Client: A lone histidine sits on a helix in the binding site of my target, a carrier domain-containing protein from Actinomycetes. The binder is an antibody Fv.

The target sequence is: MDSTAIETTVRSVLADQGKLSEDAQAIAADADLYRAGMTSHASVNVMLGLEDEFDIEFPEERLTKATFTSVRSITEAVEAIQND

The starting design is: VH: EVQLVESGGGLVQPGGSLRLSCAASGFTISGDIMNWVRQAPGKGLEWVGEIFPKWLEYTTHYAESVKGRFTISRDDSKNSLYLQMNSLKTEDTAVYYCARTGIGGRSGDRQFGSVDPWGQGTTVTVSS VL: DIVMTQTPLSLSVTPGQPASISCKSSQSKVTKDGGRLLNWVLQKPGQSPQRLIYEVSNRASGVPDRFSGSGSGTDFTLKISRVEAEDVGVYYCMQTLDRLTFGQGTKLEIK

Consultant: Every structure and outcome here comes from computational prediction, not measurement. HC and LC mark the binder's heavy and light chains, each numbered sequentially, and residues without a chain label are the target's. That histidine is His41.

Client: Does combining HC p.Trp55Leu, LC p.Asp33Ser and LC p.Asp98His leave affinity intact?

Consultant: No, predicted affinity drops sharply. In the starting design, our incumbent, HC Trp55 in CDR-H2 lies against Ser43, Val44, Met47, Leu63, Thr64 and Phe68. Leucine may be too small for this largely hydrophobic patch, but the variant cannot be placed reliably, and the LC mutations could share the blame.

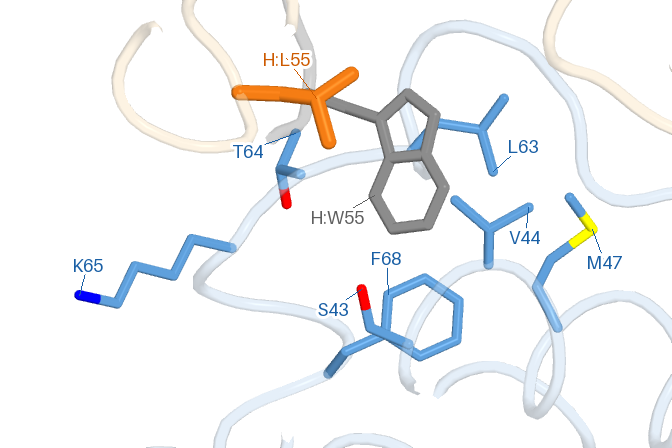
HC p.Trp55Leu near Val44, Met47, Leu63 and Phe68, with the old side chain gray, the new one orange and target residues blue. Throughout, dashed lines are the polar contacts of just the one model drawn; the discussion ignores those that don't recur across predictions.

Client: Is HC p.Leu56Ser with HC p.Gly104Trp and LC p.Thr31Asp a gain or a loss?

Consultant: Seemingly a loss, as modelled. HC Leu56 rests on Ser40, which the smaller serine only grazes. HC Trp104 in CDR-H3 reaches Leu63, while LC Asp31 finds no lasting partner. Lost packing or lost glycine flexibility may outweigh the new contact.

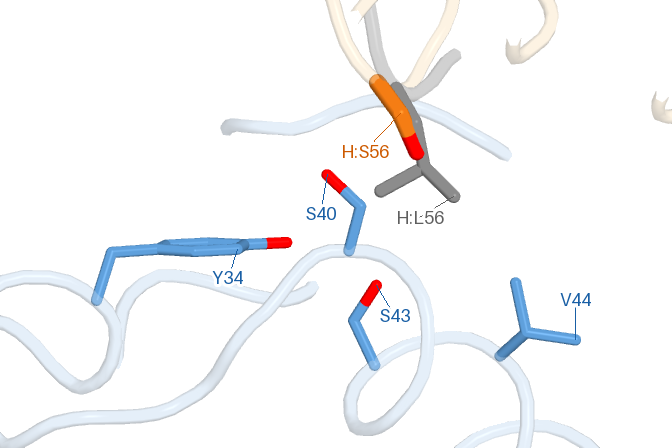
HC p.Leu56Ser beside target Tyr34, Ser40, Ser43 and Val44.

Client: Does HC p.Glu50Thr with HC p.Ile103Leu help or hurt?

Consultant: It hurts predicted binding. HC Glu50 hydrogen-bonds to His41, and the shorter threonine loses that link. HC Leu103 only brushes Val44, where isoleucine sits snugly, and the backbone hydrogen bond between HC Trp55 and Lys65 also goes.

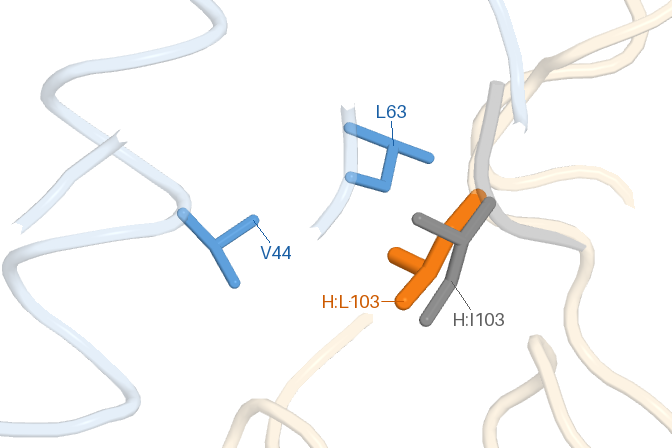
HC p.Ile103Leu near target Val44 and Leu63, with the old binder laid onto the new pose.

Client: Are HC p.Glu50Ser, HC p.Glu57Gly and HC p.Thr59Asn favourable together?

Consultant: No, the prediction is unfavourable. HC Asn59 gains a hydrogen bond to Ser40, but the binder shifts and loses both the HC Glu50 bond to His41 and the HC Glu57 salt bridge to Lys65. The new bond apparently cannot replace those acidic side chains.

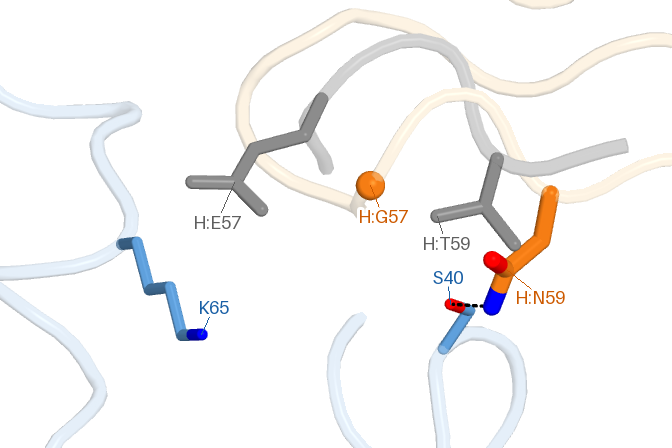
HC p.Thr59Asn and HC p.Glu57Gly with target Ser40 and Lys65.

Client: Does affinity survive HC p.Phe52Tyr, HC p.Trp55Tyr and HC p.Leu56Tyr?

Consultant: No, computed affinity falls steeply, and no trustworthy pose emerges. In the incumbent, these residues cover Ser40, His41 and the hydrophobic patch. Tyrosines bring hydroxyl groups and different shapes, so aromatic character alone seems insufficient.

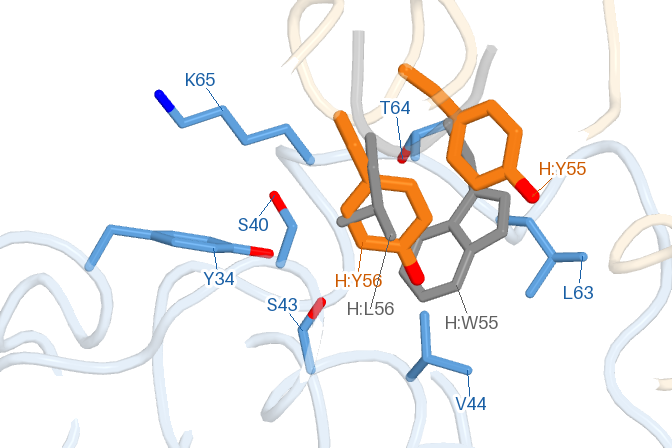
HC p.Trp55Tyr and HC p.Leu56Tyr near target Ser40, Val44 and Leu63.

Client: Would you call HC p.Leu56Tyr, LC p.Asp33Gly and LC p.Asp98Tyr a gain or a loss?

Consultant: A predicted loss. HC Tyr56 keeps Ser40, adds Ser43 and hydrogen-bonds to the Val44 backbone. However, the binder moves, LC position 98 in CDR-L3 loses its backbone hydrogen bond to His41, and HC Glu57 stops packing against Lys65. Fitting the bulky rings may cost more than it returns.

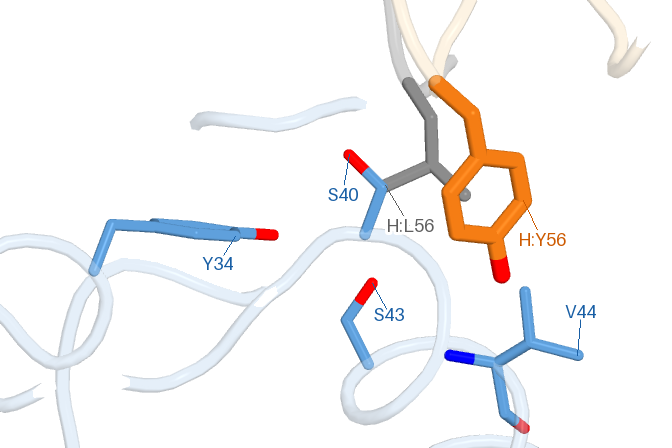
HC p.Leu56Tyr among target Tyr34, Ser40, Ser43 and Val44.

Client: Do HC p.Ile33Thr and HC p.Phe52Thr help or hurt?

Consultant: They hurt, by prediction. HC Phe52 lies over Ser40 and His41, while HC Ile33 in CDR-H1 just skims His41. Neither threonine holds a contact, and the pose shifts. The ring probably supplies a broad surface that a small polar residue cannot.

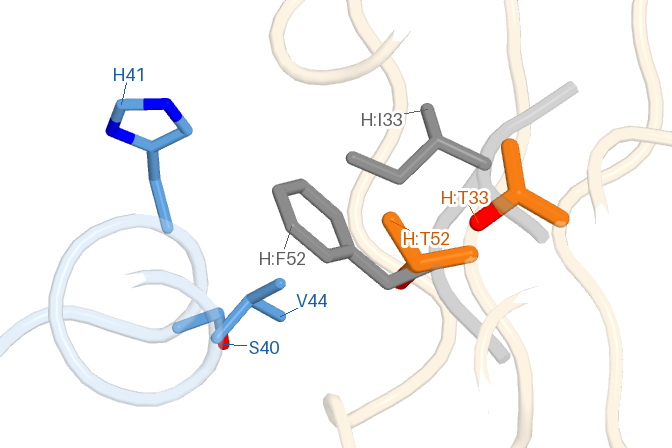
HC p.Phe52Thr and HC p.Ile33Thr with target Ser40, His41 and Val44.

Client: Is HC p.Leu56Arg with HC p.Ile103Leu a favourable change?

Consultant: It is predicted to be neutral, so the incumbent stays. In a shifted pose, HC Arg56 keeps Ser40, reaches Tyr34 and hydrogen-bonds to Ser40 and Ser43, while HC Leu103 preserves the Val44 packing. The cost of desolvating and ordering arginine may cancel its new bonds.

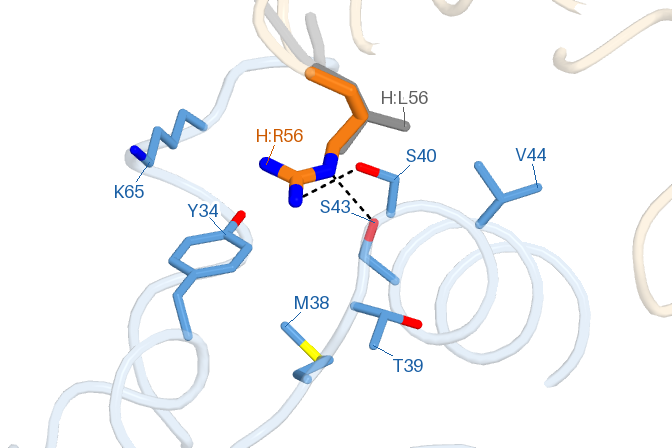
HC p.Leu56Arg near target Tyr34, Ser40 and Ser43.

Client: Do HC p.Phe52Gln, HC p.Trp55Val and LC p.Asp98Leu leave affinity intact?

Consultant: No, expected affinity drops heavily. Both CDR-H2 rings that cover His41 and the hydrophobic patch give way to smaller residues. Lost packing is a plausible cause, although the modelled complex is too uncertain to show new contacts.

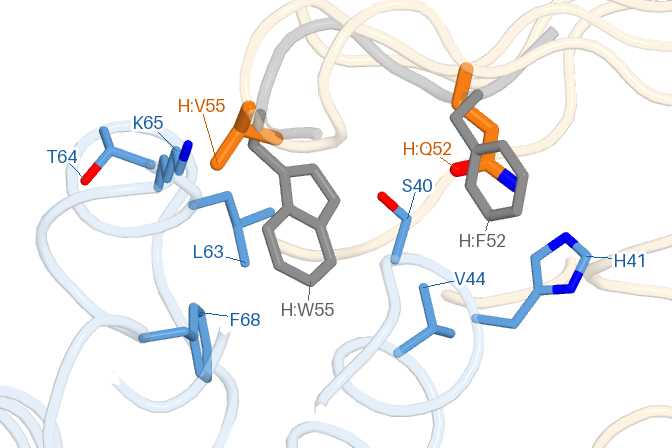
HC p.Trp55Val and HC p.Phe52Gln with target His41, Val44, Leu63 and Phe68.

Client: Is the variant with HC p.Ile33Tyr, HC p.Trp55Pro and HC p.Leu56Asp a gain or a loss?

Consultant: Seemingly a large loss, with no dependable placement in the prediction. Proline removes the indole from the patch and may distort CDR-H2, while aspartate puts a charge where leucine meets Ser40. Their effects cannot be separated from the tyrosine's.

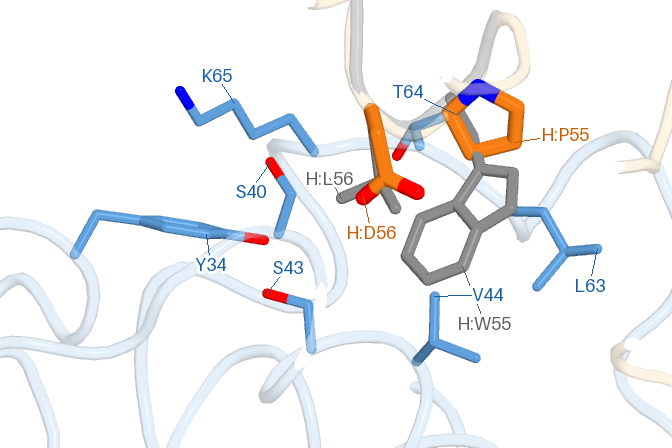
HC p.Trp55Pro and HC p.Leu56Asp near target Ser40, Val44 and Leu63, with the variant laid onto the earlier design's pose.

Client: Does HC p.Phe52Tyr with HC p.Trp55Met help or hurt?

Consultant: It hurts predicted binding badly and leaves the pose unresolved. Methionine is hydrophobic but lacks the rigid, flat face that tryptophan offers the patch. A hydroxyl added near Ser40 and His41 could also matter.

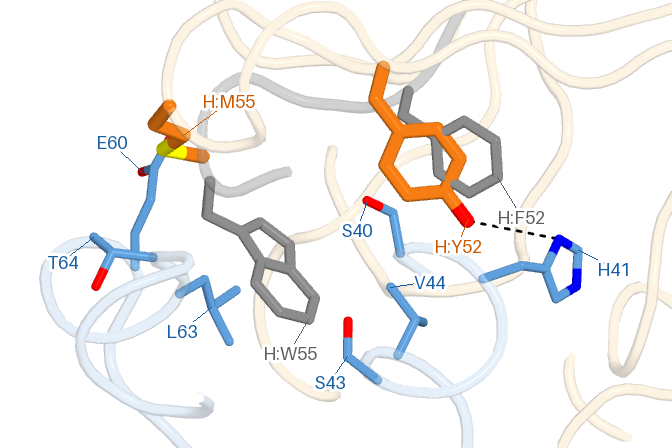
HC p.Trp55Met and HC p.Phe52Tyr beside target Ser40, His41, Val44 and Leu63.

Client: Is it favourable to combine HC p.Trp55Asp, HC p.Arg106Glu and LC p.Asp33Thr?

Consultant: No, it is computed to be strongly unfavourable, with no credible pose. Aspartate would bury a charge against the hydrophobic patch. HC Arg106 forms a salt bridge with the target's Asp55, which glutamate would probably repel.

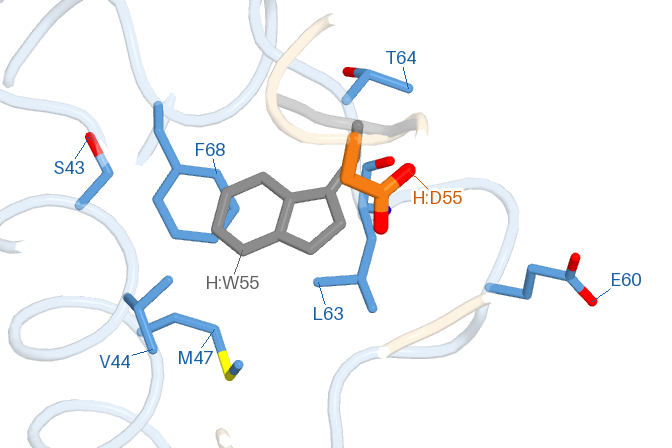
HC p.Trp55Asp near target Val44, Met47, Leu63 and Phe68, with the variant superimposed on the earlier design's pose.

Client: Do HC p.Phe112Val and LC p.Asp33His leave affinity intact?

Consultant: Predicted affinity actually increases, and this variant becomes the incumbent. LC Asp33 in CDR-L1 has no stable partner, whereas histidine settles against Leu48, Gly49 and Asp52. In CDR-H3, HC Val112 keeps Leu48 but gives up Val44. Removing an acid near Asp52 may relieve repulsion, though neither mutation is tested alone. The gain comes despite HC Trp55 losing its backbone bond to Lys65.

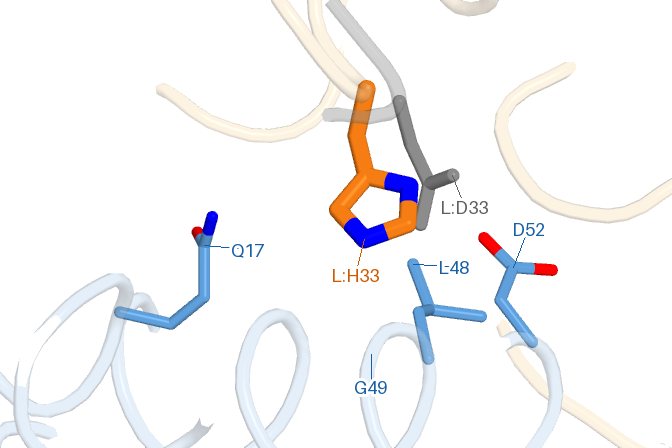
LC p.Asp33His with target Gln17, Leu48, Gly49 and Asp52, the old binder laid onto the new pose.

Client: On that incumbent, are HC p.Leu56His, HC p.Glu57Asp and HC p.Thr59Leu a gain or a loss?

Consultant: Seemingly neither; the prediction is a wash, so none is kept. HC His56 adds Tyr34 packing and hydrogen bonds to Ser40 and Ser43, and HC Asp57 retains the Lys65 salt bridge. Leucine forfeits the hydrogen bond that HC Thr59 now makes to Ser40, perhaps offsetting those additions.

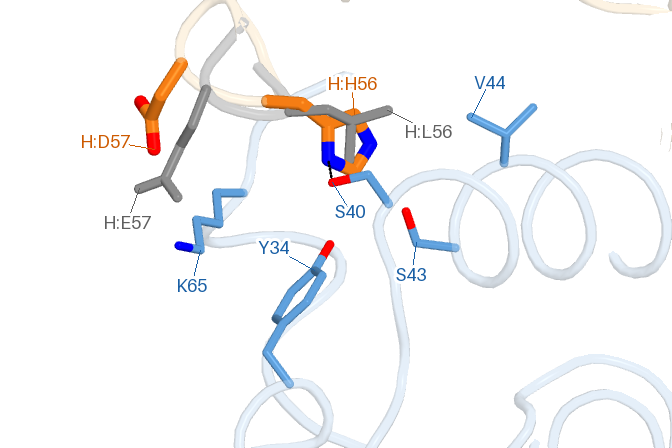
HC p.Leu56His and HC p.Glu57Asp near target Tyr34, Ser40, Ser43 and Lys65.

Client: Do HC p.Trp55Ile, HC p.Thr59Asn and HC p.Ile103Leu help or hurt?

Consultant: They hurt greatly, as modelled. The incumbent's HC Trp55 spans Leu63, Thr64 and Phe68, but isoleucine reaches only Leu63. HC Asn59 loses the Ser40 hydrogen bond, and HC Leu56 slips off Ser40 too. HC Leu103 still meets Val44, so the CDR-H2 mutations look the likelier cause.

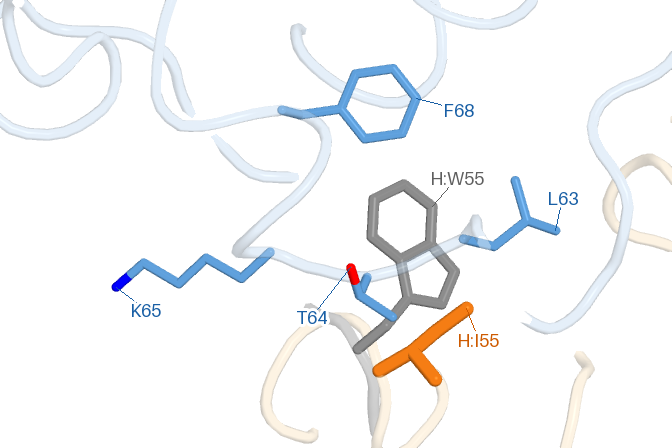
HC p.Trp55Ile beside target Leu63, Thr64, Lys65 and Phe68.

Client: Is a round with HC p.Leu56Asn, LC p.Thr31Asn and LC p.Leu97Gln favourable?

Consultant: Yes, it is predicted to be favourable, and all three enter the incumbent. HC Asn56 stays against Ser40 and adds a hydrogen bond to Ser43. LC Asn31 meets Gln17, where threonine has no steady contact. LC Gln97 trades leucine's Val44 packing for a backbone hydrogen bond to Asn45. Amides plausibly suit these polar edges, but the credit is shared.

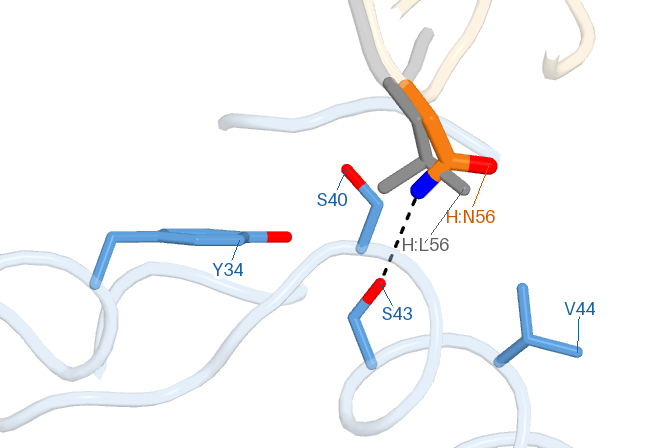
HC p.Leu56Asn with target Tyr34, Ser40, Ser43 and Val44.

Client: Does affinity hold with HC p.Arg106Pro, LC p.Asn31Thr and LC p.Gln97Leu?

Consultant: No, predicted affinity falls a long way. The LC reversions remove the Gln17 contact and the Asn45 bond, and HC Glu50 and LC Asp98 stop packing against His41. HC Arg106 has only a glancing contact here, as does its replacement, but proline could reshape CDR-H3, so the reversions may not explain everything.

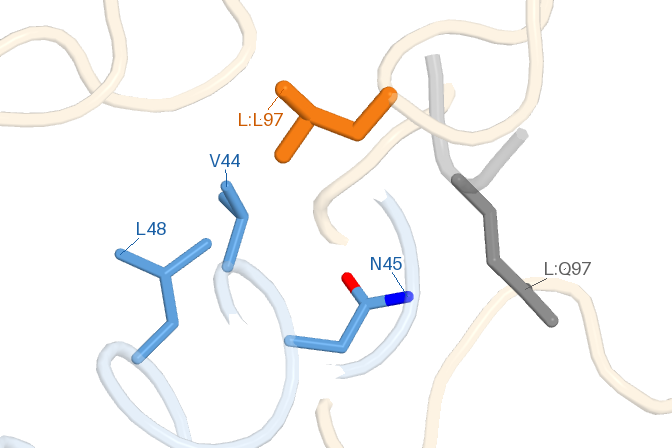
LC p.Gln97Leu near target Val44, Asn45 and Leu48, with the old binder laid onto the new pose.

Client: Which design comes out best overall?

Consultant: The incumbent carrying HC p.Leu56Asn, HC p.Phe112Val, LC p.Thr31Asn, LC p.Asp33His and LC p.Leu97Gln. It is predicted to bind far better than the starting design, with a confidently modelled interface.

Its sequence is: VH: EVQLVESGGGLVQPGGSLRLSCAASGFTISGDIMNWVRQAPGKGLEWVGEIFPKWNEYTTHYAESVKGRFTISRDDSKNSLYLQMNSLKTEDTAVYYCARTGIGGRSGDRQVGSVDPWGQGTTVTVSS VL: DIVMTQTPLSLSVTPGQPASISCKSSQSKVNKHGGRLLNWVLQKPGQSPQRLIYEVSNRASGVPDRFSGSGSGTDFTLKISRVEAEDVGVYYCMQTQDRLTFGQGTKLEIK

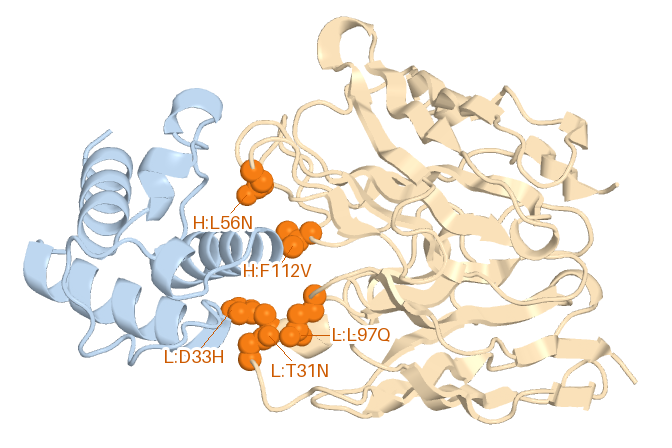
The whole final complex, with the target pale blue, the binder pale orange and side chains that differ from the start as orange spheres.

Client: What does this target want from a binder?

Consultant: The predictions favour a broad aromatic anchor, HC Trp55, on the patch around Val44, Met47, Leu63 and Phe68. Every round that replaces it fares far worse, though always alongside other mutations. At His41 they favour the ring of HC Phe52 and the hydrogen-bonding carboxylate of HC Glu50. Aliphatic HC Ile103 and HC Val112 cover Val44 and Leu48.

Around that core, they favour polar partners: an acid at HC position 57 for Lys65, HC Thr59 for Ser40, HC Asn56 for Ser43, LC Asn31 for Gln17 and the backbone of LC Gln97 for Asn45. At the acidic edge, LC His33 lies against Asp52, while LC Arg36 and LC Lys32 form salt bridges with Asp52 and Glu53, respectively.

They weigh against shrinking the CDR-H2 aromatics, shortening HC Glu50 and, more tentatively, putting proline in the contact loops or acids opposite the target's own. Extra contacts alone are no guarantee, since variants with arginine, histidine or tyrosine at HC position 56 all gain hydrogen bonds there without improving predicted binding.